# A minibinder at the strand edge of a sensor histidine kinase

Target, a sensor histidine kinase from Chitinophagaceae, possibly a single domain: MHPQKGNVLVKTDICYLIEEMIVRYSSVVEEKKIILSLSCPLNTHWIVAESATLNEVFEILLKNMLDLSNEAEVIELSIIPGDLFLTVDFLNRSRSVGAEQLHAFFTDSANMYHTSLYKASELAIHALAGEIMYGSSEETGTFFRLKIKES

Starting binder, 94 residues: MRRRAEREARLRRMLERNRDLAEALARRLARPSGDRAPGARPRFEFEVETAPNGRLFVVVFIFTPSGYEIIQLPFDEDADERLERALRELVERR

A model of the two together, with the target as the first chain:
Amino acid sequence: MHPQKGNVLVKTDICYLIEEMIVRYSSVVEEKKIILSLSCPLNTHWIVAESATLNEVFEILLKNMLDLSNEAEVIELSIIPGDLFLTVDFLNRSRSVGAEQLHAFFTDSANMYHTSLYKASELAIHALAGEIMYGSSEETGTFFRLKIKES
Amino acid sequence: MRRRAEREARLRRMLERNRDLAEALARRLARPSGDRAPGARPRFEFEVETAPNGRLFVVVFIFTPSGYEIIQLPFDEDADERLERALRELVERR
């Protein structure tokens, strides 16, 4: 009987993880006719974290941003290093869903359309020592801002 | 058929048409350093790949000494217009 694998904290390259993720979602990007942009001011960026948890949070945020977006819209992913927190932004400047609705997606665990966003927020707090901030307005569009403790 | 050659020719035209916008994006990614390298053009590459759904998408890579931008979009009849619009939006809004 194999021992059950626990969470393994390893030095993880965030740029690489996100690059792999956008390749995995190429069919969705093509089917929805969306433009996906990734901006990284560094070639690599390392943090100590469980890569499976990082992937899960990144995928939840990307999938939900794709679901909110329409044909010809641009989704911008940005990796922003900082002293205490690494920030990863998911932004669609052309799409607004309203602040109250977006808040419900992140706080209502029973919301069948977006229960994954609630889970991503919980994972960010409890597993990544960070948080997810979010906003939506007609002037700024819709954003998810993931903060992960630098390590 | 000559579809591969036509696809490559189209990619080259997309590259040339968007060169100034790609350079503008690269400048926004570049960090101030001791070497200004103002004479060097940013390196960029285009690739067309097949998604798991069998349809084509184009991937544009824009490289600077410290970082990069990757832009992914469908490679269909509207790709040229959409890429230019996306690049312009990215340059103007950043």

The site combined an exposed target strand, I35 to P41, with a helix bearing E19, I22, S26, S27 and E30. The binder's third strand paired with that edge, its sheet and an adjoining loop met the target helix, and its second helix lay across target I35, S37 and E76.

All structures were computer models, and all binding effects were predicted from them rather than measured. Each trial edited the best design so far, called the parent.

## The paired strand and its flanks

In trial 1, applying G67N and R94E to the parent was predicted to disfavor binding. At the start of the binder's third strand, N67 gained a hydrogen bond to the backbone of target C40. At the C terminus, however, R94 had hydrogen-bonded to target S37 and S39 and formed a salt bridge with target E76, all of which glutamate gave up. That loss plausibly outweighed the gain.

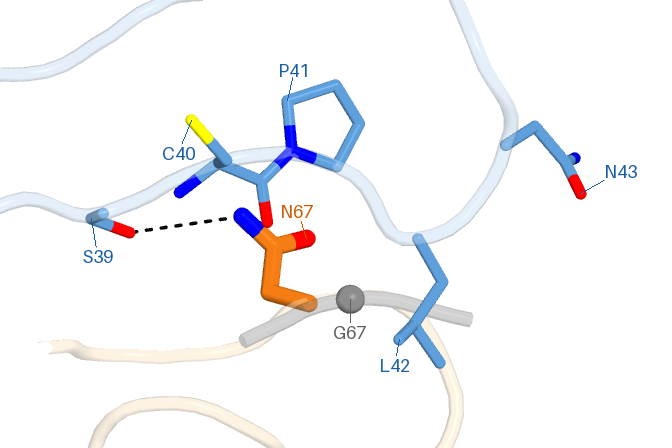
G67N beside target S39 to N43, with the old side chain gray, the new one orange and target residues blue. Here and below, any dashes link polar atoms that lie close in one sampled model; only those that persist from model to model count as bonds in the text.

Trial 2, with Q72M and R85E, gave a binder predicted to be on par with the parent, which was kept. Methionine exchanged the glutamine's packing on target S26 for packing on target I22, while the backbone stayed paired with target L36. Binder R85, in the second helix, had only grazed the target, so probably had little to lose.

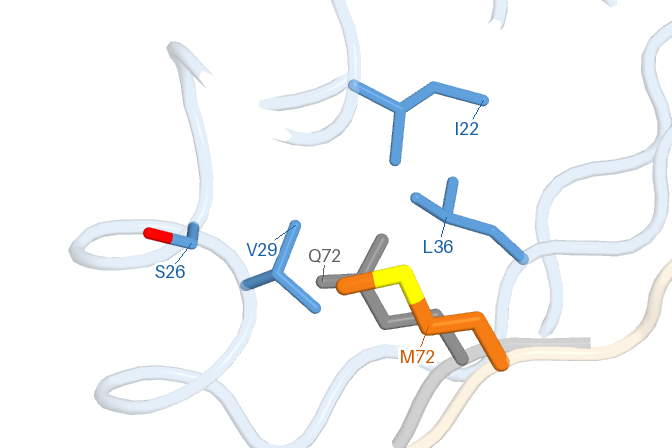
Q72M with target I22, S26, V29 and L36.

Trial 3 modeled R31L and L73I, which appeared to impair binding greatly. Binder R31, in the first helix, had rested against target P41, and leucine lost that contact. On the paired strand, isoleucine still touched target I35, as L73 had. These modest changes did not explain so large a drop.

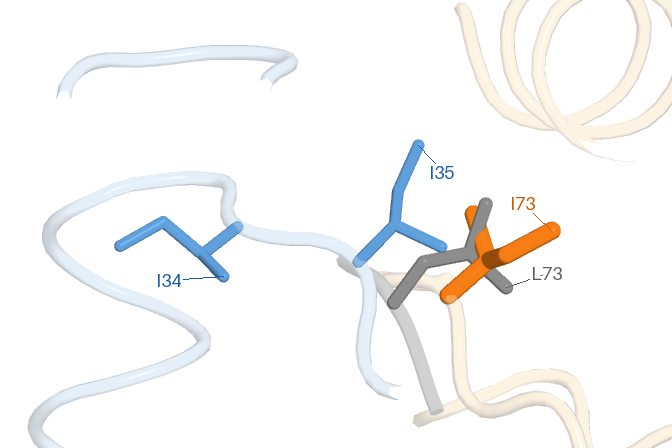
L73I beside target I34 and I35.

When introduced in trial 4, S66Y, L73W and R82E severely impaired predicted binding, leaving no reliable model of the complex. Binder S66, in a loop, had made backbone hydrogen bonds with target L42 and N43, and binder R82, in the second helix, a salt bridge with target E71. Charge reversal there, or crowding by either new aromatic ring, could have been responsible.

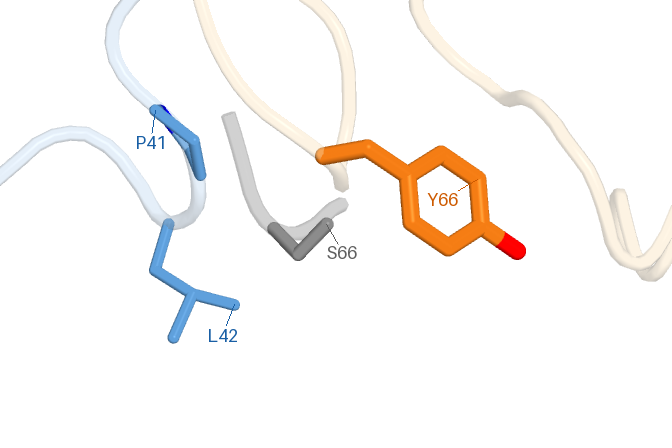
S66Y near target P41 and L42.

## The binder's helices and the strand's far end

Applied in trial 5, R31M, E89W and L90R disfavored binding in the prediction. In the second helix, W89 gained a hydrogen bond to target E76. Binder R90 hydrogen-bonded to target S37 and formed a salt bridge with E76, residues the leucine had simply packed against. Yet M31 lost target P41, and binder R82 lost its bridge to target E71. New polar contacts were evidently no guarantee of a better design.

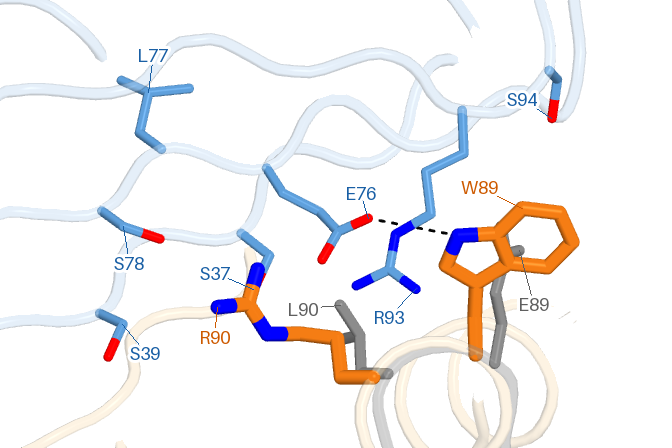
L90R and E89W with target S37, S39, E76 and R93.

With P74E and R85K in trial 6, the binder was predicted to be far looser, and no placement was trustworthy. Binder P74, late in the paired strand, had nestled against target E30 and K33. Glutamate there may have been repelled by E30, and seemed a likelier cause than the conservative swap at peripheral position 85.

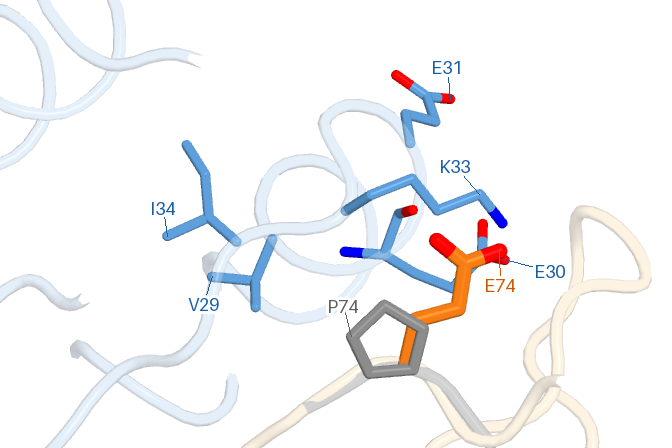
P74E laid onto the earlier pose, with target V29, E30, E31, K33 and I34.

Trial 7 modeled R31E and E49H, which appeared to impair binding. Neither residue at position 49, in the binder's first strand, held a steady contact, while E31 lost the packing on target P41. Every replacement of R31 had lost this contact and fared worse, suggesting a role for arginine, although none was tested alone.

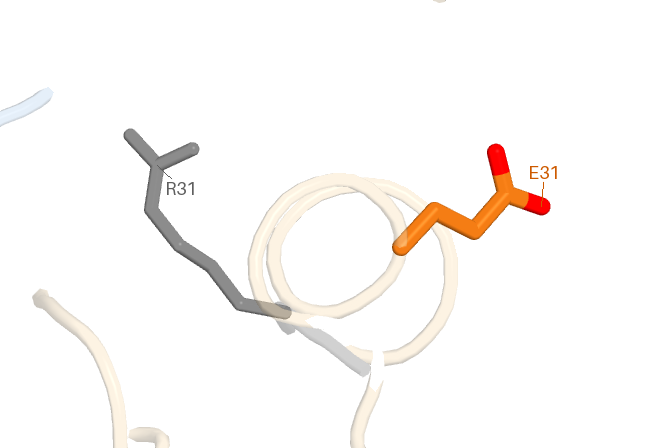
R31E, with the old binder laid onto the new pose and no target residue close enough to draw.

## Backbone pairing and the target groove

Introduced in trial 8, Q72E, L73M and E89P sharply impaired predicted binding. The binder moved to a different pose, in which E72 left target L36 for M133, R145 and K147, forming salt bridges with the basic pair. Binder M73 no longer met target I35, and proline may have distorted the second helix.

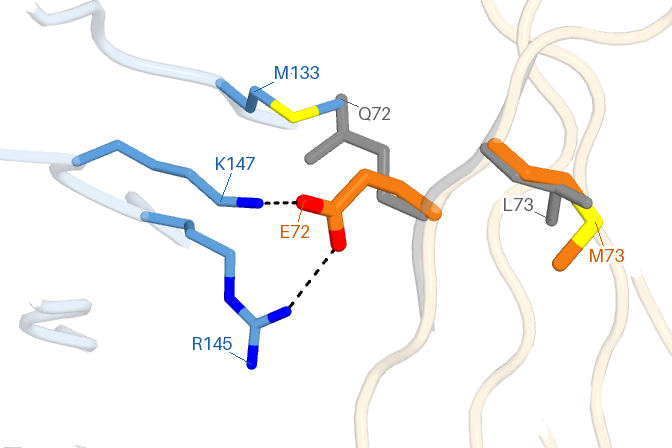
Q72E and L73M with target M133, R145 and K147, the old binder laid onto the new pose.

Applied in trial 9, Y68P, R93Q and R94E were predicted to disfavor binding strongly, and the complex could not be modeled with confidence. Binder Y68 had hydrogen-bonded to target E19 and paired its backbone with target C40. Proline lacks both the hydroxyl and the backbone NH, so it probably undermined this end of the strand. The edits also removed both terminal arginines, including the partner of target E76.

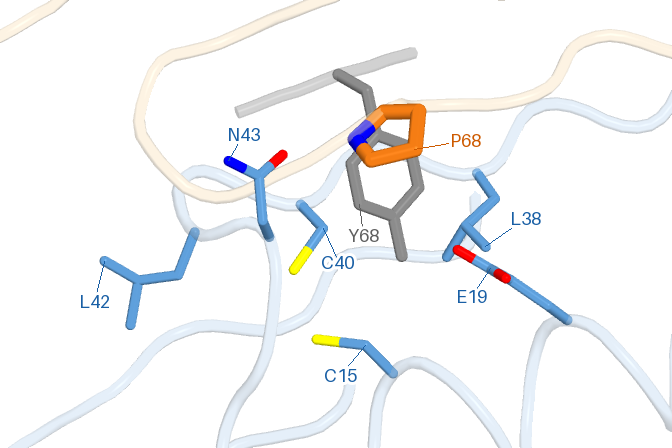
Y68P laid onto the earlier pose, with target C15, E19, L38 and C40.

Trial 10, with I70D and R94S, gave a binder expected to be much looser, with no dependable pose. Binder I70 had filled the groove between target strand and helix, touching E19, I22 and L38. Aspartate would put a charge against hydrophobic side chains and near another acid, while serine could not replace R94's salt bridge.

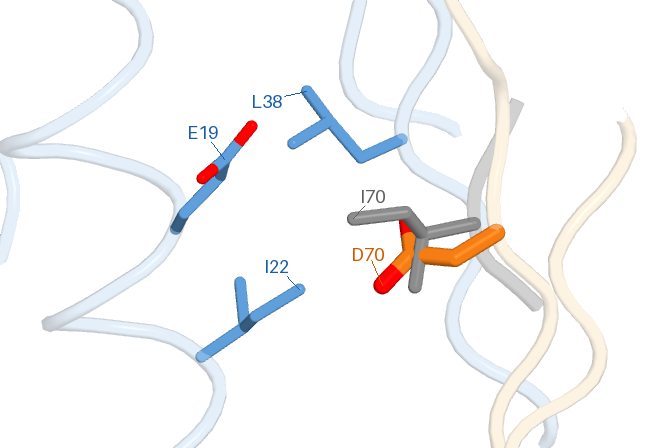
I70D laid onto the earlier pose, with target E19, I22 and L38.

Trial 11 modeled S66T and R93N, which appeared to enhance binding. Binder R93, near the end of the second helix, had lain against the target's own R93. Asparagine kept the packing, removed the like-charge pairing and added a hydrogen bond involving the backbone. Binder T66 only brushed target P41 and L42 in this model, without serine's backbone bonds, so relief of repulsion was the likelier benefit. Both edits were carried forward.

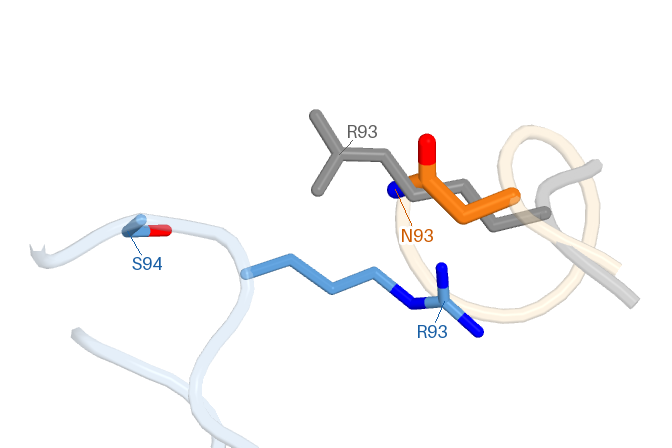
R93N beside target R93 and S94.

When introduced into this new parent in trial 12, E69P and N93S greatly impaired predicted binding, leaving the pose uncertain. Binder E69 had hydrogen-bonded to target S37 and S39 from within the paired strand. Proline would remove those bonds and probably kink the strand, obscuring any effect of shortening binder N93.

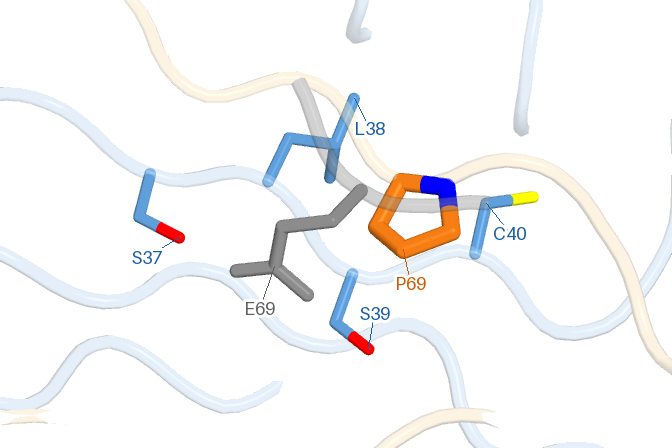
E69P laid onto the earlier pose, with target S37 to C40.

## The face against the target helix

Applied in trial 13, F57V and Q72A were predicted to favor binding. Valine, in the binder's second strand, still packed on target S26. Alanine gave up the hydrogen bond that Q72 made in this parent to the backbone of target I22, but stayed paired with target L36. Binder P74 gained contact with target V29, suggesting that smaller side chains let the sheet settle against the helix. Both edits entered the parent.

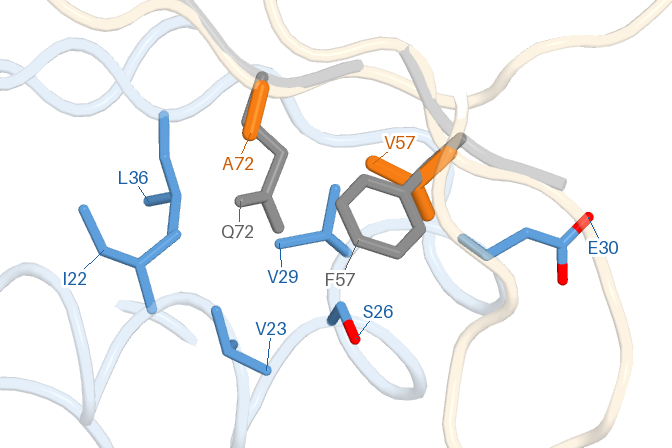
Q72A and F57V with target I22, S26, V29, E30 and L36.

With E49Q, N53Y and L73D in trial 14, the binder was predicted to be far looser and could not be reliably placed. Binder E49 had merely skimmed target V23, but loop residue N53 had hydrogen-bonded to target S27 and E30, an arrangement tyrosine was unlikely to reproduce. Aspartate at binder position 73 would also set a charge against hydrophobic target I35.

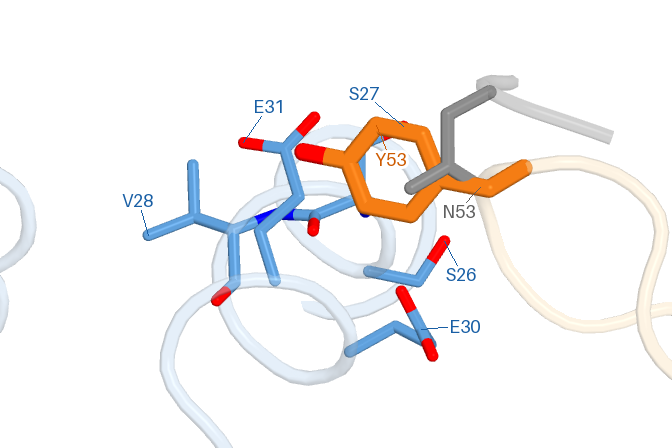
N53Y laid onto the earlier pose, with target S26, S27, E30 and E31.

Trial 15 modeled N53S, R55A and R82K, which appeared to impair binding. Serine lost N53's hydrogen bonds, and alanine, in the second strand, touched target E30 without R55's salt bridge. Lysine kept R82's charge but not its bridge to target E71. The bridge from binder D76 to target K33 also vanished. Shorter side chains apparently could not sustain this polar rim.

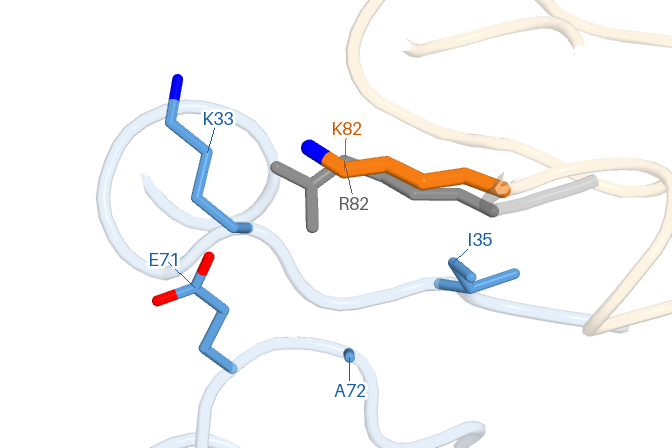
R82K with target K33, I35, E71 and A72.

## The scaffold and the groove beneath it

Introduced in trial 16, L11A, S33Y and F61Y improved predicted binding and were all retained. Binder positions 11 and 33 lay in the first helix and 61 in the second strand, and none touched the target steadily before or after. Contacts did not explain the gain, which may have arisen within the binder's fold.

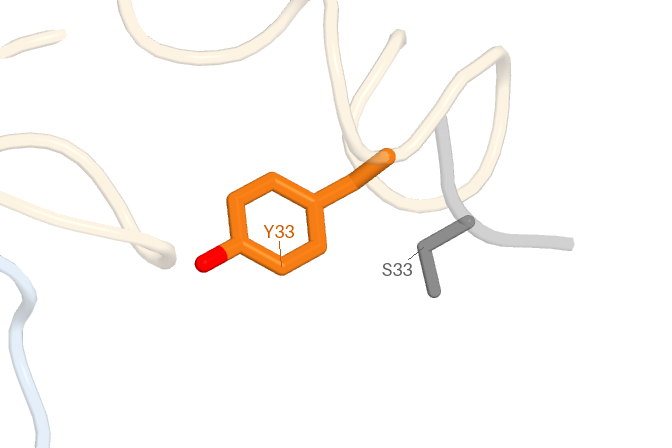
S33Y, with the old binder laid onto the new pose and no target residue close enough to draw.

Applied in trial 17, A30S and I70T were predicted to disfavor binding, so the parent stood. Binder position 30, in the first helix, made no steady contact either way. Threonine kept the backbone pairing with target L38 and still touched target E19, but lost isoleucine's packing on L38. As with aspartate, a smaller, more polar residue seemed ill suited to the groove.

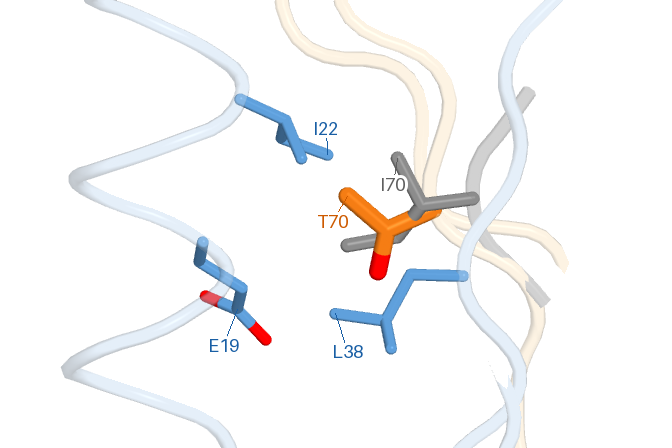
I70T with target E19, I22 and L38.

## The interface as a whole

The best design came from trial 16 and was predicted, with a confidently modeled interface, to bind far better than the start. It carried L11A, S33Y, F57V, F61Y, S66T, Q72A and R93N.

Its sequence: MRRRAEREARARRMLERNRDLAEALARRLARPYGDRAPGARPRFEFEVETAPNGRLVVVVYIFTPTGYEIIALPFDEDADERLERALRELVENR

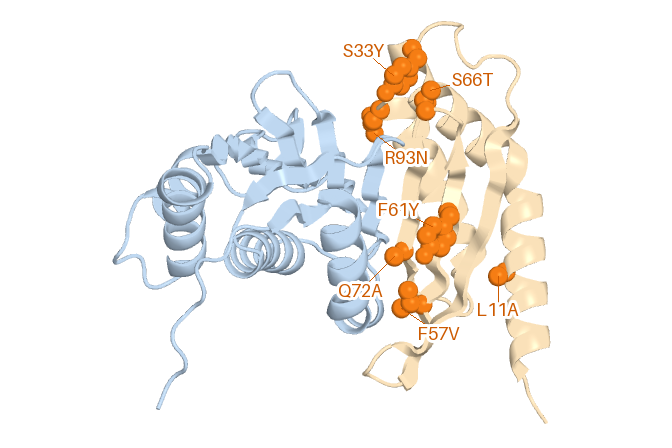
The final complex, with the target pale blue, the binder pale orange and side chains changed from the start as orange spheres.

The predictions favored an unbroken binder strand, with positions 68, 70 and 72 paired to target C40, L38 and L36. Along it, they favored Y68 for target E19, E69 for target S37 and S39, hydrophobic I70 in the groove, L73 on target I35 and P74 against the helix end. Compact side chains at binder positions 57 and 72 did well together.

Around that core, the models preferred binder N53 and R55 facing target S27 and E30, arginines at 82 and 94 for target E71 and E76, and neutral asparagine opposite target R93. They argued against prolines at 68 or 69, polar residues at 70, acids at 72 to 74, and replacing R31 or L73. Because every trial combined edits, these preferences for single positions remained inferences.